A nanobody against a plasmid maintenance system killer protein

The target is a plasmid maintenance system killer from Alphaproteobacteria, possibly one domain of it: MREFQSFDRQGWKRLEILDAAMSLADLAGLPSNRLEALKGDRAGQYSVRINQQWRICFEWAASARGPSHVEIVDYH

The starting binder is a nanobody: QVQLVESGGGLVQAGGSLRLSCAASGYTFDIPKTGWFRQAPGKEREGVAAMFNRIGFALYADSVKGRFTISRDKGKNTVYLQMDSLKPEDTATYYCAAASRLTAGDYFDQWGQGTQVTVSS

Backbone model:
């Protein structure tokens, strides 16, 4: 099956990892995520790394059961 | 197992719009991913749109980005594909698909029978 052209295999993998996570600790426990609490205009958000250029940014409120406001961001 | 039935296809003029529906029945609890695929005669089947259902994230093929929108009615077990600004190149049989396992990558193991979309110039 052909992958979507605008999205590589690393992006699919990272989205699956994010979707499966039940806590920020789950994300932090996998070093390749490079979990980061963001600052500045994205304060209150976190990111996990897709590759050197792309990250997935999201919110995770302390009482939430999963991430919200998920977006892919160019962080070259 | 889940059964998927597409509807809403038809003939439309270029620049027009259609909304495809995909009704899911059977065991539908917590389907991780849903998607829309299309196949024109003589061409390989291609992905159009996919949604990671728990996180609500959608992604699209470059050829339809900005024109098509995947969405879901969780209460009715129905997935939609809103298709706007249709072009003759969008003519194809459109299939609804679901993945029963999240960790399968872009693999989808449940498929509908398809609905025809024809866009006239």

The site centres on a target helix carrying Trp12, Leu15, Glu16 and Asp19. It also takes in the N-terminal stretch through Phe7, a loop around Pro67, and Val70 to Ile72. The nanobody, numbered sequentially along its chain, meets this surface mainly with CDR2 and CDR3. All structures and binding outcomes here are computed, not measured. Each step edits the parent sequence, meaning the best design so far, and is compared with it.

True or false: L59N in CDR2 weakens predicted binding. True. The binder's Leu59 nestles against three aromatic target residues, Phe4, Phe7 and Trp12, while asparagine reaches only Phe7. A polar amide is probably a poor partner for this greasy cluster, and Leu59 stays.

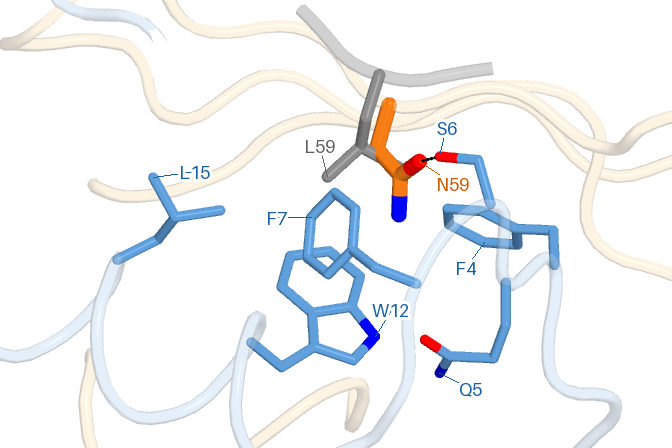
L59N beside target Phe4, Phe7, Trp12 and Leu15, with the old side chain gray, the new one orange and target residues blue. Dashes in these pictures mark polar contacts in a single prediction; the description keeps to bonds found in a majority of the models.

Would D106G in CDR3 make the binder worse or better? Neither, according to the prediction. The binder's Asp106 rests against target Glu3 and Trp12, with its negative charge close to that of Glu3. Glycine removes the charge but only grazes target Trp12 and Glu16. Relief from repulsion may be offset by lost packing, and the edit is not kept.

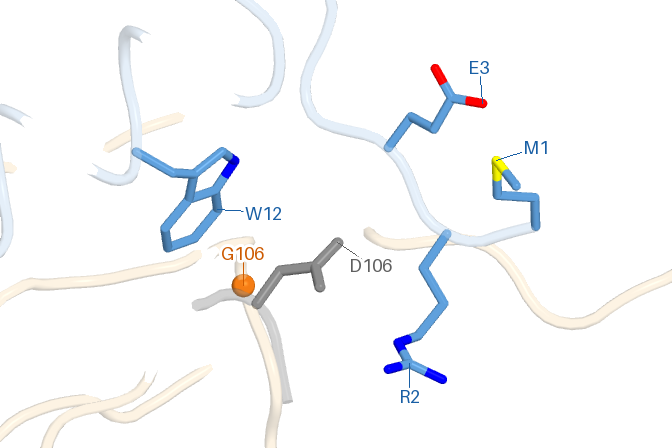
D106G with target Met1, Arg2, Glu3 and Trp12.

What's the verdict on F57N in CDR2? Unfavourable, with weaker predicted binding. The binder's Phe57 covers target Leu15, Val70, Glu71 and Ile72, bridging helix and strand. With asparagine the complex cannot be modelled reliably, so the new contacts are unknown. This mostly hydrophobic patch probably needs a larger, nonpolar side chain.

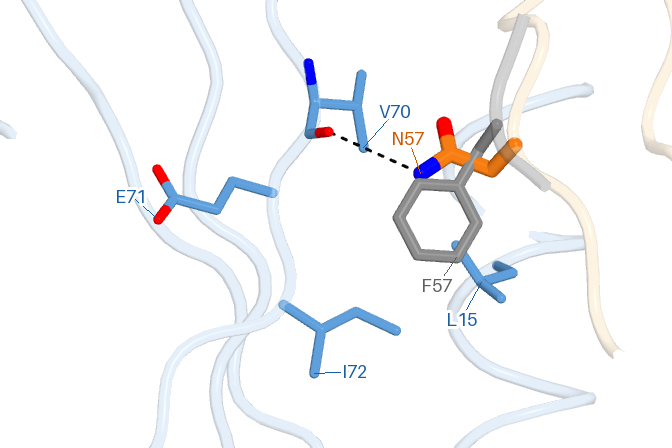
F57N with target Leu15, Val70, Glu71 and Ile72.

Is F52Y in CDR2 a gain, a loss or a wash? A predicted loss. The binder's Phe52 lies along the target helix on Trp12, Leu15, Glu16 and Asp19, and tyrosine touches the same residues. Elsewhere, though, binder Ala50 loses target Trp12, and binder Leu102 loses target Ala20. The added hydroxyl may nudge a snug interface out of position.

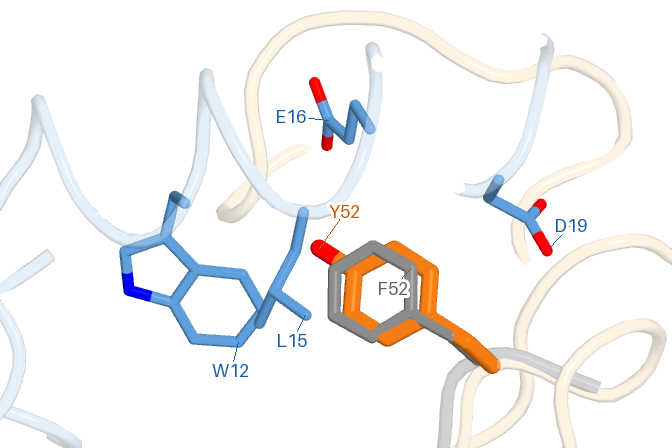
F52Y with target Trp12, Leu15, Glu16 and Asp19.

What does L59K do to target engagement? It is predicted to weaken it. Leucine's contacts with target Phe4, Phe7 and Trp12 give way to an uncertain binding arrangement. Since both a neutral amide and a charged amine fare worse here, the likely requirement is a hydrophobic side chain.

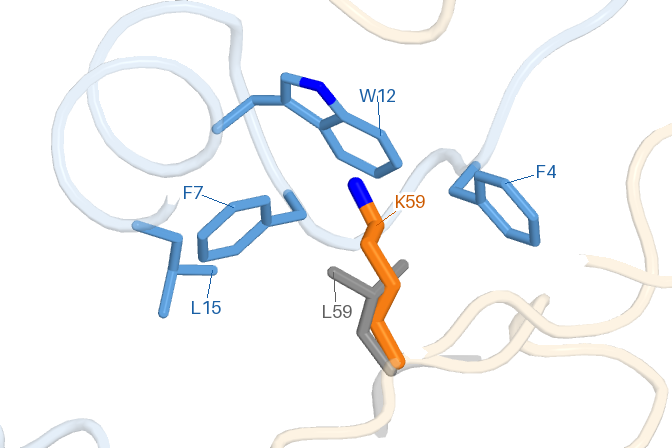
L59K with target Phe4, Phe7, Trp12 and Leu15.

True or false: F52M makes the nanobody a weaker binder. True, and by a large predicted margin. Methionine is hydrophobic, yet the model no longer settles on a position for the binder. A flexible chain probably cannot replace the flat face that Phe52 presents to target Trp12 and its helical neighbours.

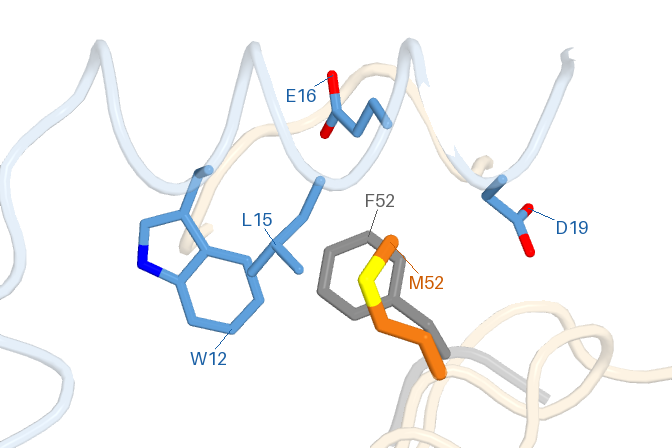
F52M with target Trp12, Leu15, Glu16 and Asp19.

Would R54F in CDR2 hurt or help? It is predicted to hurt. The binder's Arg54 hydrogen bonds to the backbone of target Asp19, Ala21 and Arg65, tying the end of the helix to a nearby loop. Phenylalanine only leans on Asp19. Its ring has no hydrogen bond donors, which plausibly explains the loss, and Arg54 stays.

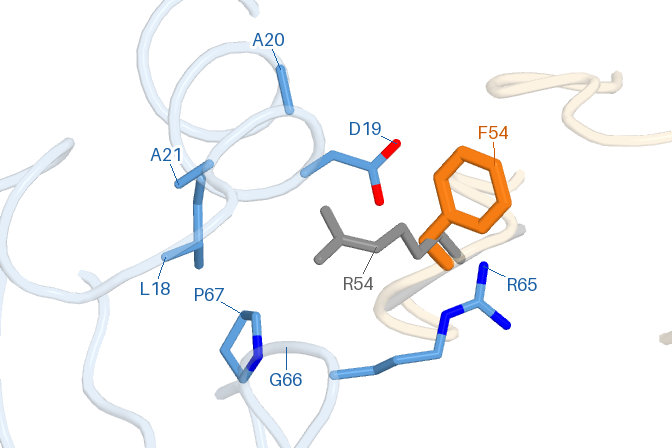
R54F with target Asp19, Ala21, Arg65 and their neighbours.

What's the verdict on A50V in CDR2? Neutral, with predicted binding about the same. Alanine and valine both touch target Phe4 and Trp12, and binder Ile55 picks up a contact with target Leu18. There seems to be room for a little more bulk but no clear reward, so the parent sequence is still the starting design.

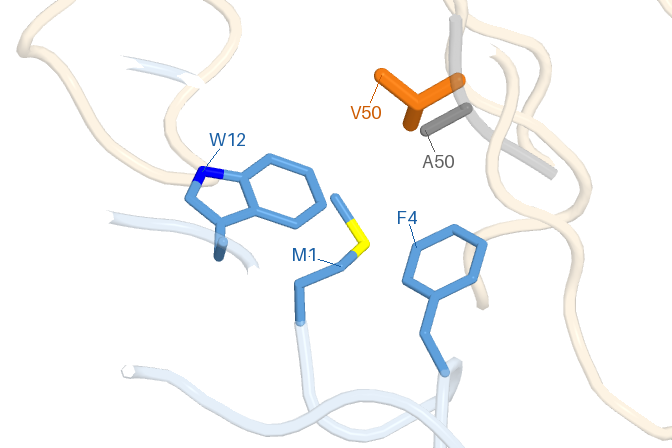
A50V with target Met1, Phe4 and Trp12.

A quick check on D106R: gain, loss or wash? A predicted gain. Where aspartate sat near the like charge of target Glu3, arginine forms a salt bridge with it. Arg106 also lies against target Phe4, Arg9 and Trp12, hydrogen bonds to the backbone of Phe7, and pairs its own backbone with that of Phe4. Its closeness to the positive Arg9 appears to be tolerated.

The change spreads along the target's N-terminal stretch. Binder Gly47 gains a backbone hydrogen bond to target Ser6, and binder Phe108 gains one to target Arg2 along with packing on Phe4, although binder Ile55 loses target Val70. Because glycine at 106 was neutral, the benefit likely comes from what arginine adds, beyond simply removing an acid. D106R enters the parent sequence.

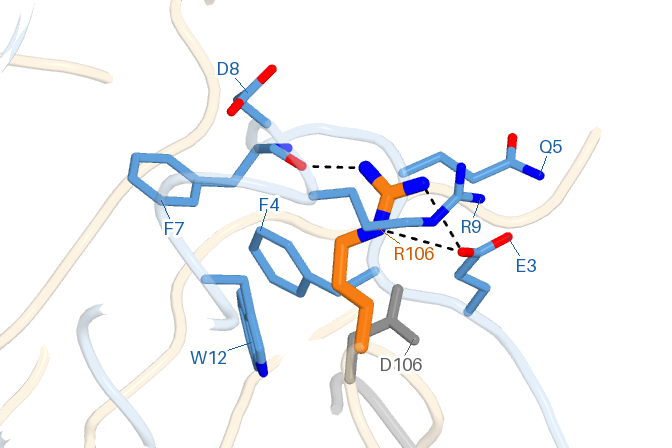
D106R with target Glu3, Phe4, Phe7, Arg9 and Trp12.

What follows for target engagement from F52L? It is predicted to be much weaker. As with methionine, phenylalanine's contacts along the target helix are replaced by a complex that cannot be placed with confidence. Tyrosine at least held those contacts, which suggests that an aromatic ring matters here and hydrophobicity alone is insufficient.

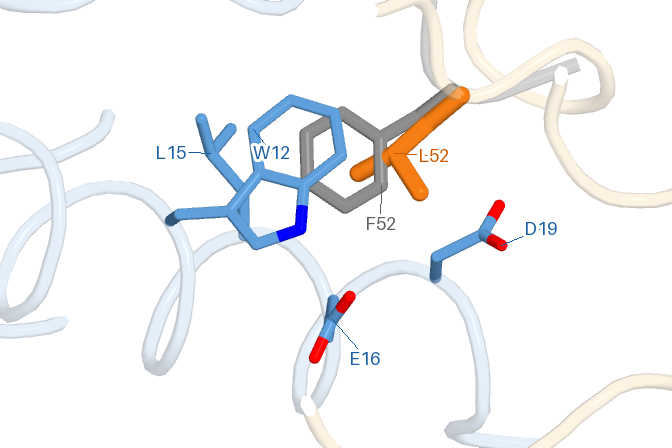
F52L with target Trp12, Leu15, Glu16 and Asp19.

True or false: R54S lowers predicted binding. True, sharply. In the parent sequence Arg54 both rests on target Asp19 and bonds to the backbone of Asp19, Ala21 and Arg65. Serine leaves no dependable model of the complex. It can donate a hydrogen bond but is probably too short to span these partners, so with the phenylalanine result it points to a need for both reach and donors.

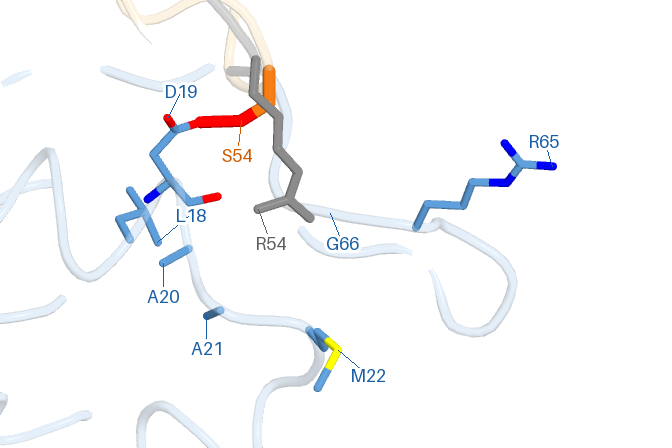
R54S with target Asp19, Ala21, Arg65 and their neighbours.

Would I55L in CDR2 make this binder worse or better? Better, in the prediction. The binder's Ile55 touches target Asp19 and Pro67, and leucine keeps both while also reaching Leu18 and Val70. The two side chains are the same size, but leucine branches farther from the backbone, which seems to suit this hydrophobic recess. Elsewhere, binder Lys33 gains packing on target Glu16 as binder Leu102 loses it. The parent sequence now carries D106R and I55L.

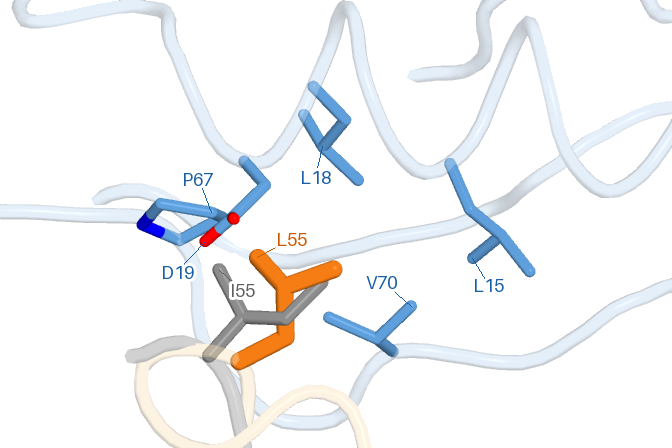
I55L with target Leu15, Leu18, Asp19, Pro67 and Val70.

What's the verdict on R106D, which restores the original residue? Strongly unfavourable for predicted binding. Aspartate keeps only the contact with target Trp12, giving up the Glu3 salt bridge and the bonds to Phe4 and Phe7. Binder Gly47 and Phe108 lose their hydrogen bonds to target Ser6 and Arg2, and binder Lys33 loses its packing on Glu16. This supports the idea that Arg106, which stays, organises the grip on the target's N-terminus.

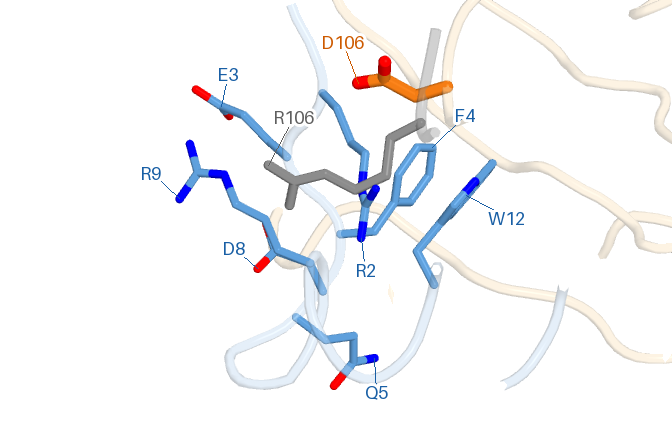
R106D with target Arg2, Glu3, Phe4, Arg9 and Trp12.

Is F108T in CDR3 a gain, a loss or a wash? A large predicted loss. The binder's Phe108 sits against target Phe4 and Trp12 and makes a backbone hydrogen bond with Arg2, whereas threonine holds no lasting contact. Binder Leu59 trades target Phe4 for Leu15, binder Gly105 loses its bond to Trp12, and binder Lys33 loses packing on Glu16. Threonine could in principle make the same backbone bond, so the ring probably holds the loop in place for it.

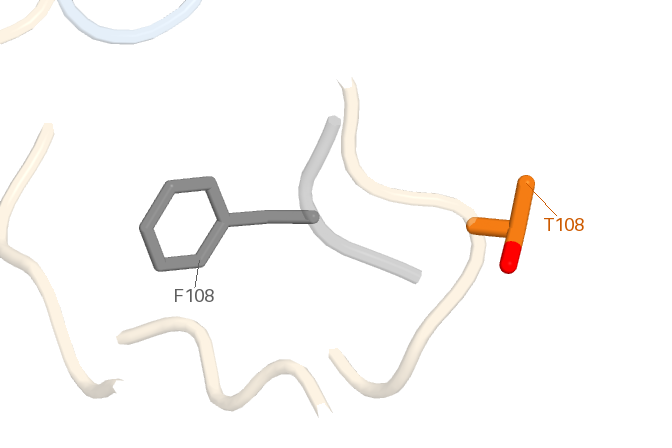
F108T, with the old binder laid onto the new pose and no target residue close enough to be drawn.

What does F108D mean for target engagement? A steep predicted drop. Aspartate keeps none of phenylalanine's contacts with target Arg2, Phe4 and Trp12. Binder Lys33, Phe37 and Gly47 also lose interactions with target Glu16, Glu3 and Ser6, respectively. Threonine does badly without a charge, so the missing ring is the likelier shared cause, and Phe108 stays.

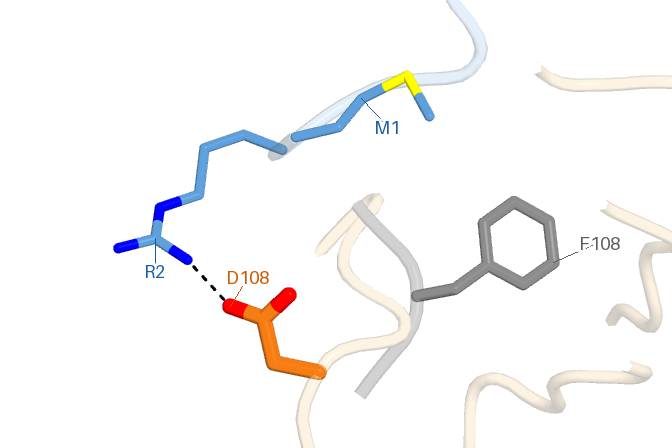
F108D near target Met1 and Arg2, with the old binder laid onto the new pose.

True or false: L102R in CDR3 weakens predicted binding. False, it strengthens it. Leu102 touched the target helix in the starting design, but in the parent sequence it has no consistent contact. Arginine reaches target Asp19 and Ala20 and forms a salt bridge with Asp19. A long, positive side chain appears to suit this acidic edge of the site, and the edit is kept.

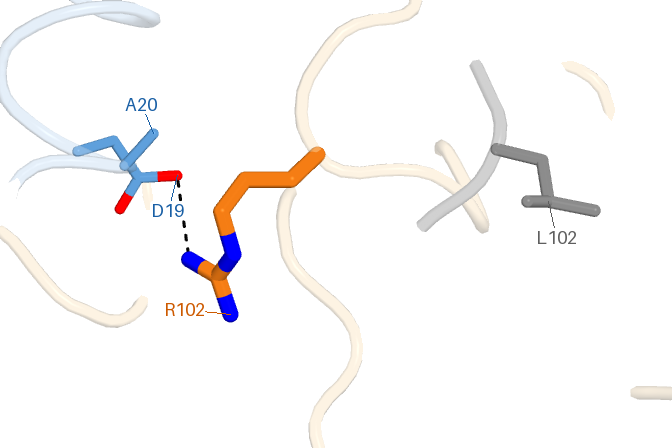
L102R with target Asp19 and Ala20, with the old binder laid onto the new pose.

The best design overall combines I55L, L102R and D106R. It is predicted to bind far better than the start, and its interface is modelled with confidence: QVQLVESGGGLVQAGGSLRLSCAASGYTFDIPKTGWFRQAPGKEREGVAAMFNRLGFALYADSVKGRFTISRDKGKNTVYLQMDSLKPEDTATYYCAAASRRTAGRYFDQWGQGTQVTVSS

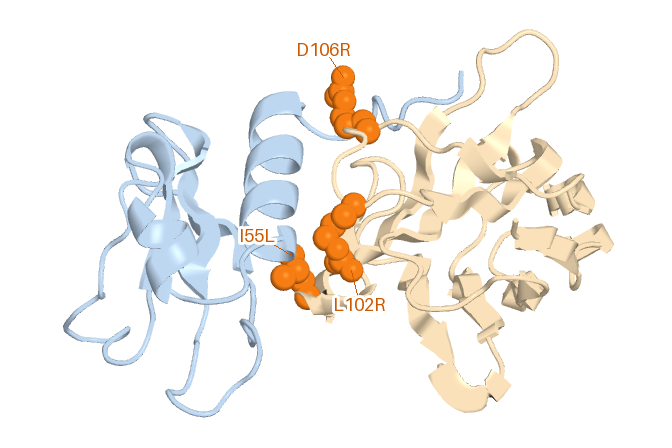
The whole final complex, with the target pale blue, the binder pale orange and the side chains that differ from the start as orange spheres.

For this target, the predictions favour a hydrophobic centre with positive side chains around it. On the binder, that means phenylalanine at 52 along the helix, at 57 over Leu15, Val70 and Ile72, and at 108 against Phe4 and Trp12. Leucine suits 59 in the target's aromatic cluster and 55 beside Leu18, Pro67 and Val70, while 50 accepts alanine or valine. Around these, arginine is favoured at 106 for target Glu3 and the N-terminal backbone, at 102 for Asp19, and at 54 for the backbone of Asp19, Ala21 and Arg65. Binder Lys33, never edited, adds a salt bridge to target Glu16.

The predictions argue against polar or charged replacements at binder positions 57, 59 and 108, an acid at 106, and side chains at 54 that lack arginine's reach or donors. At 52, even tyrosine, methionine and leucine fall short of phenylalanine.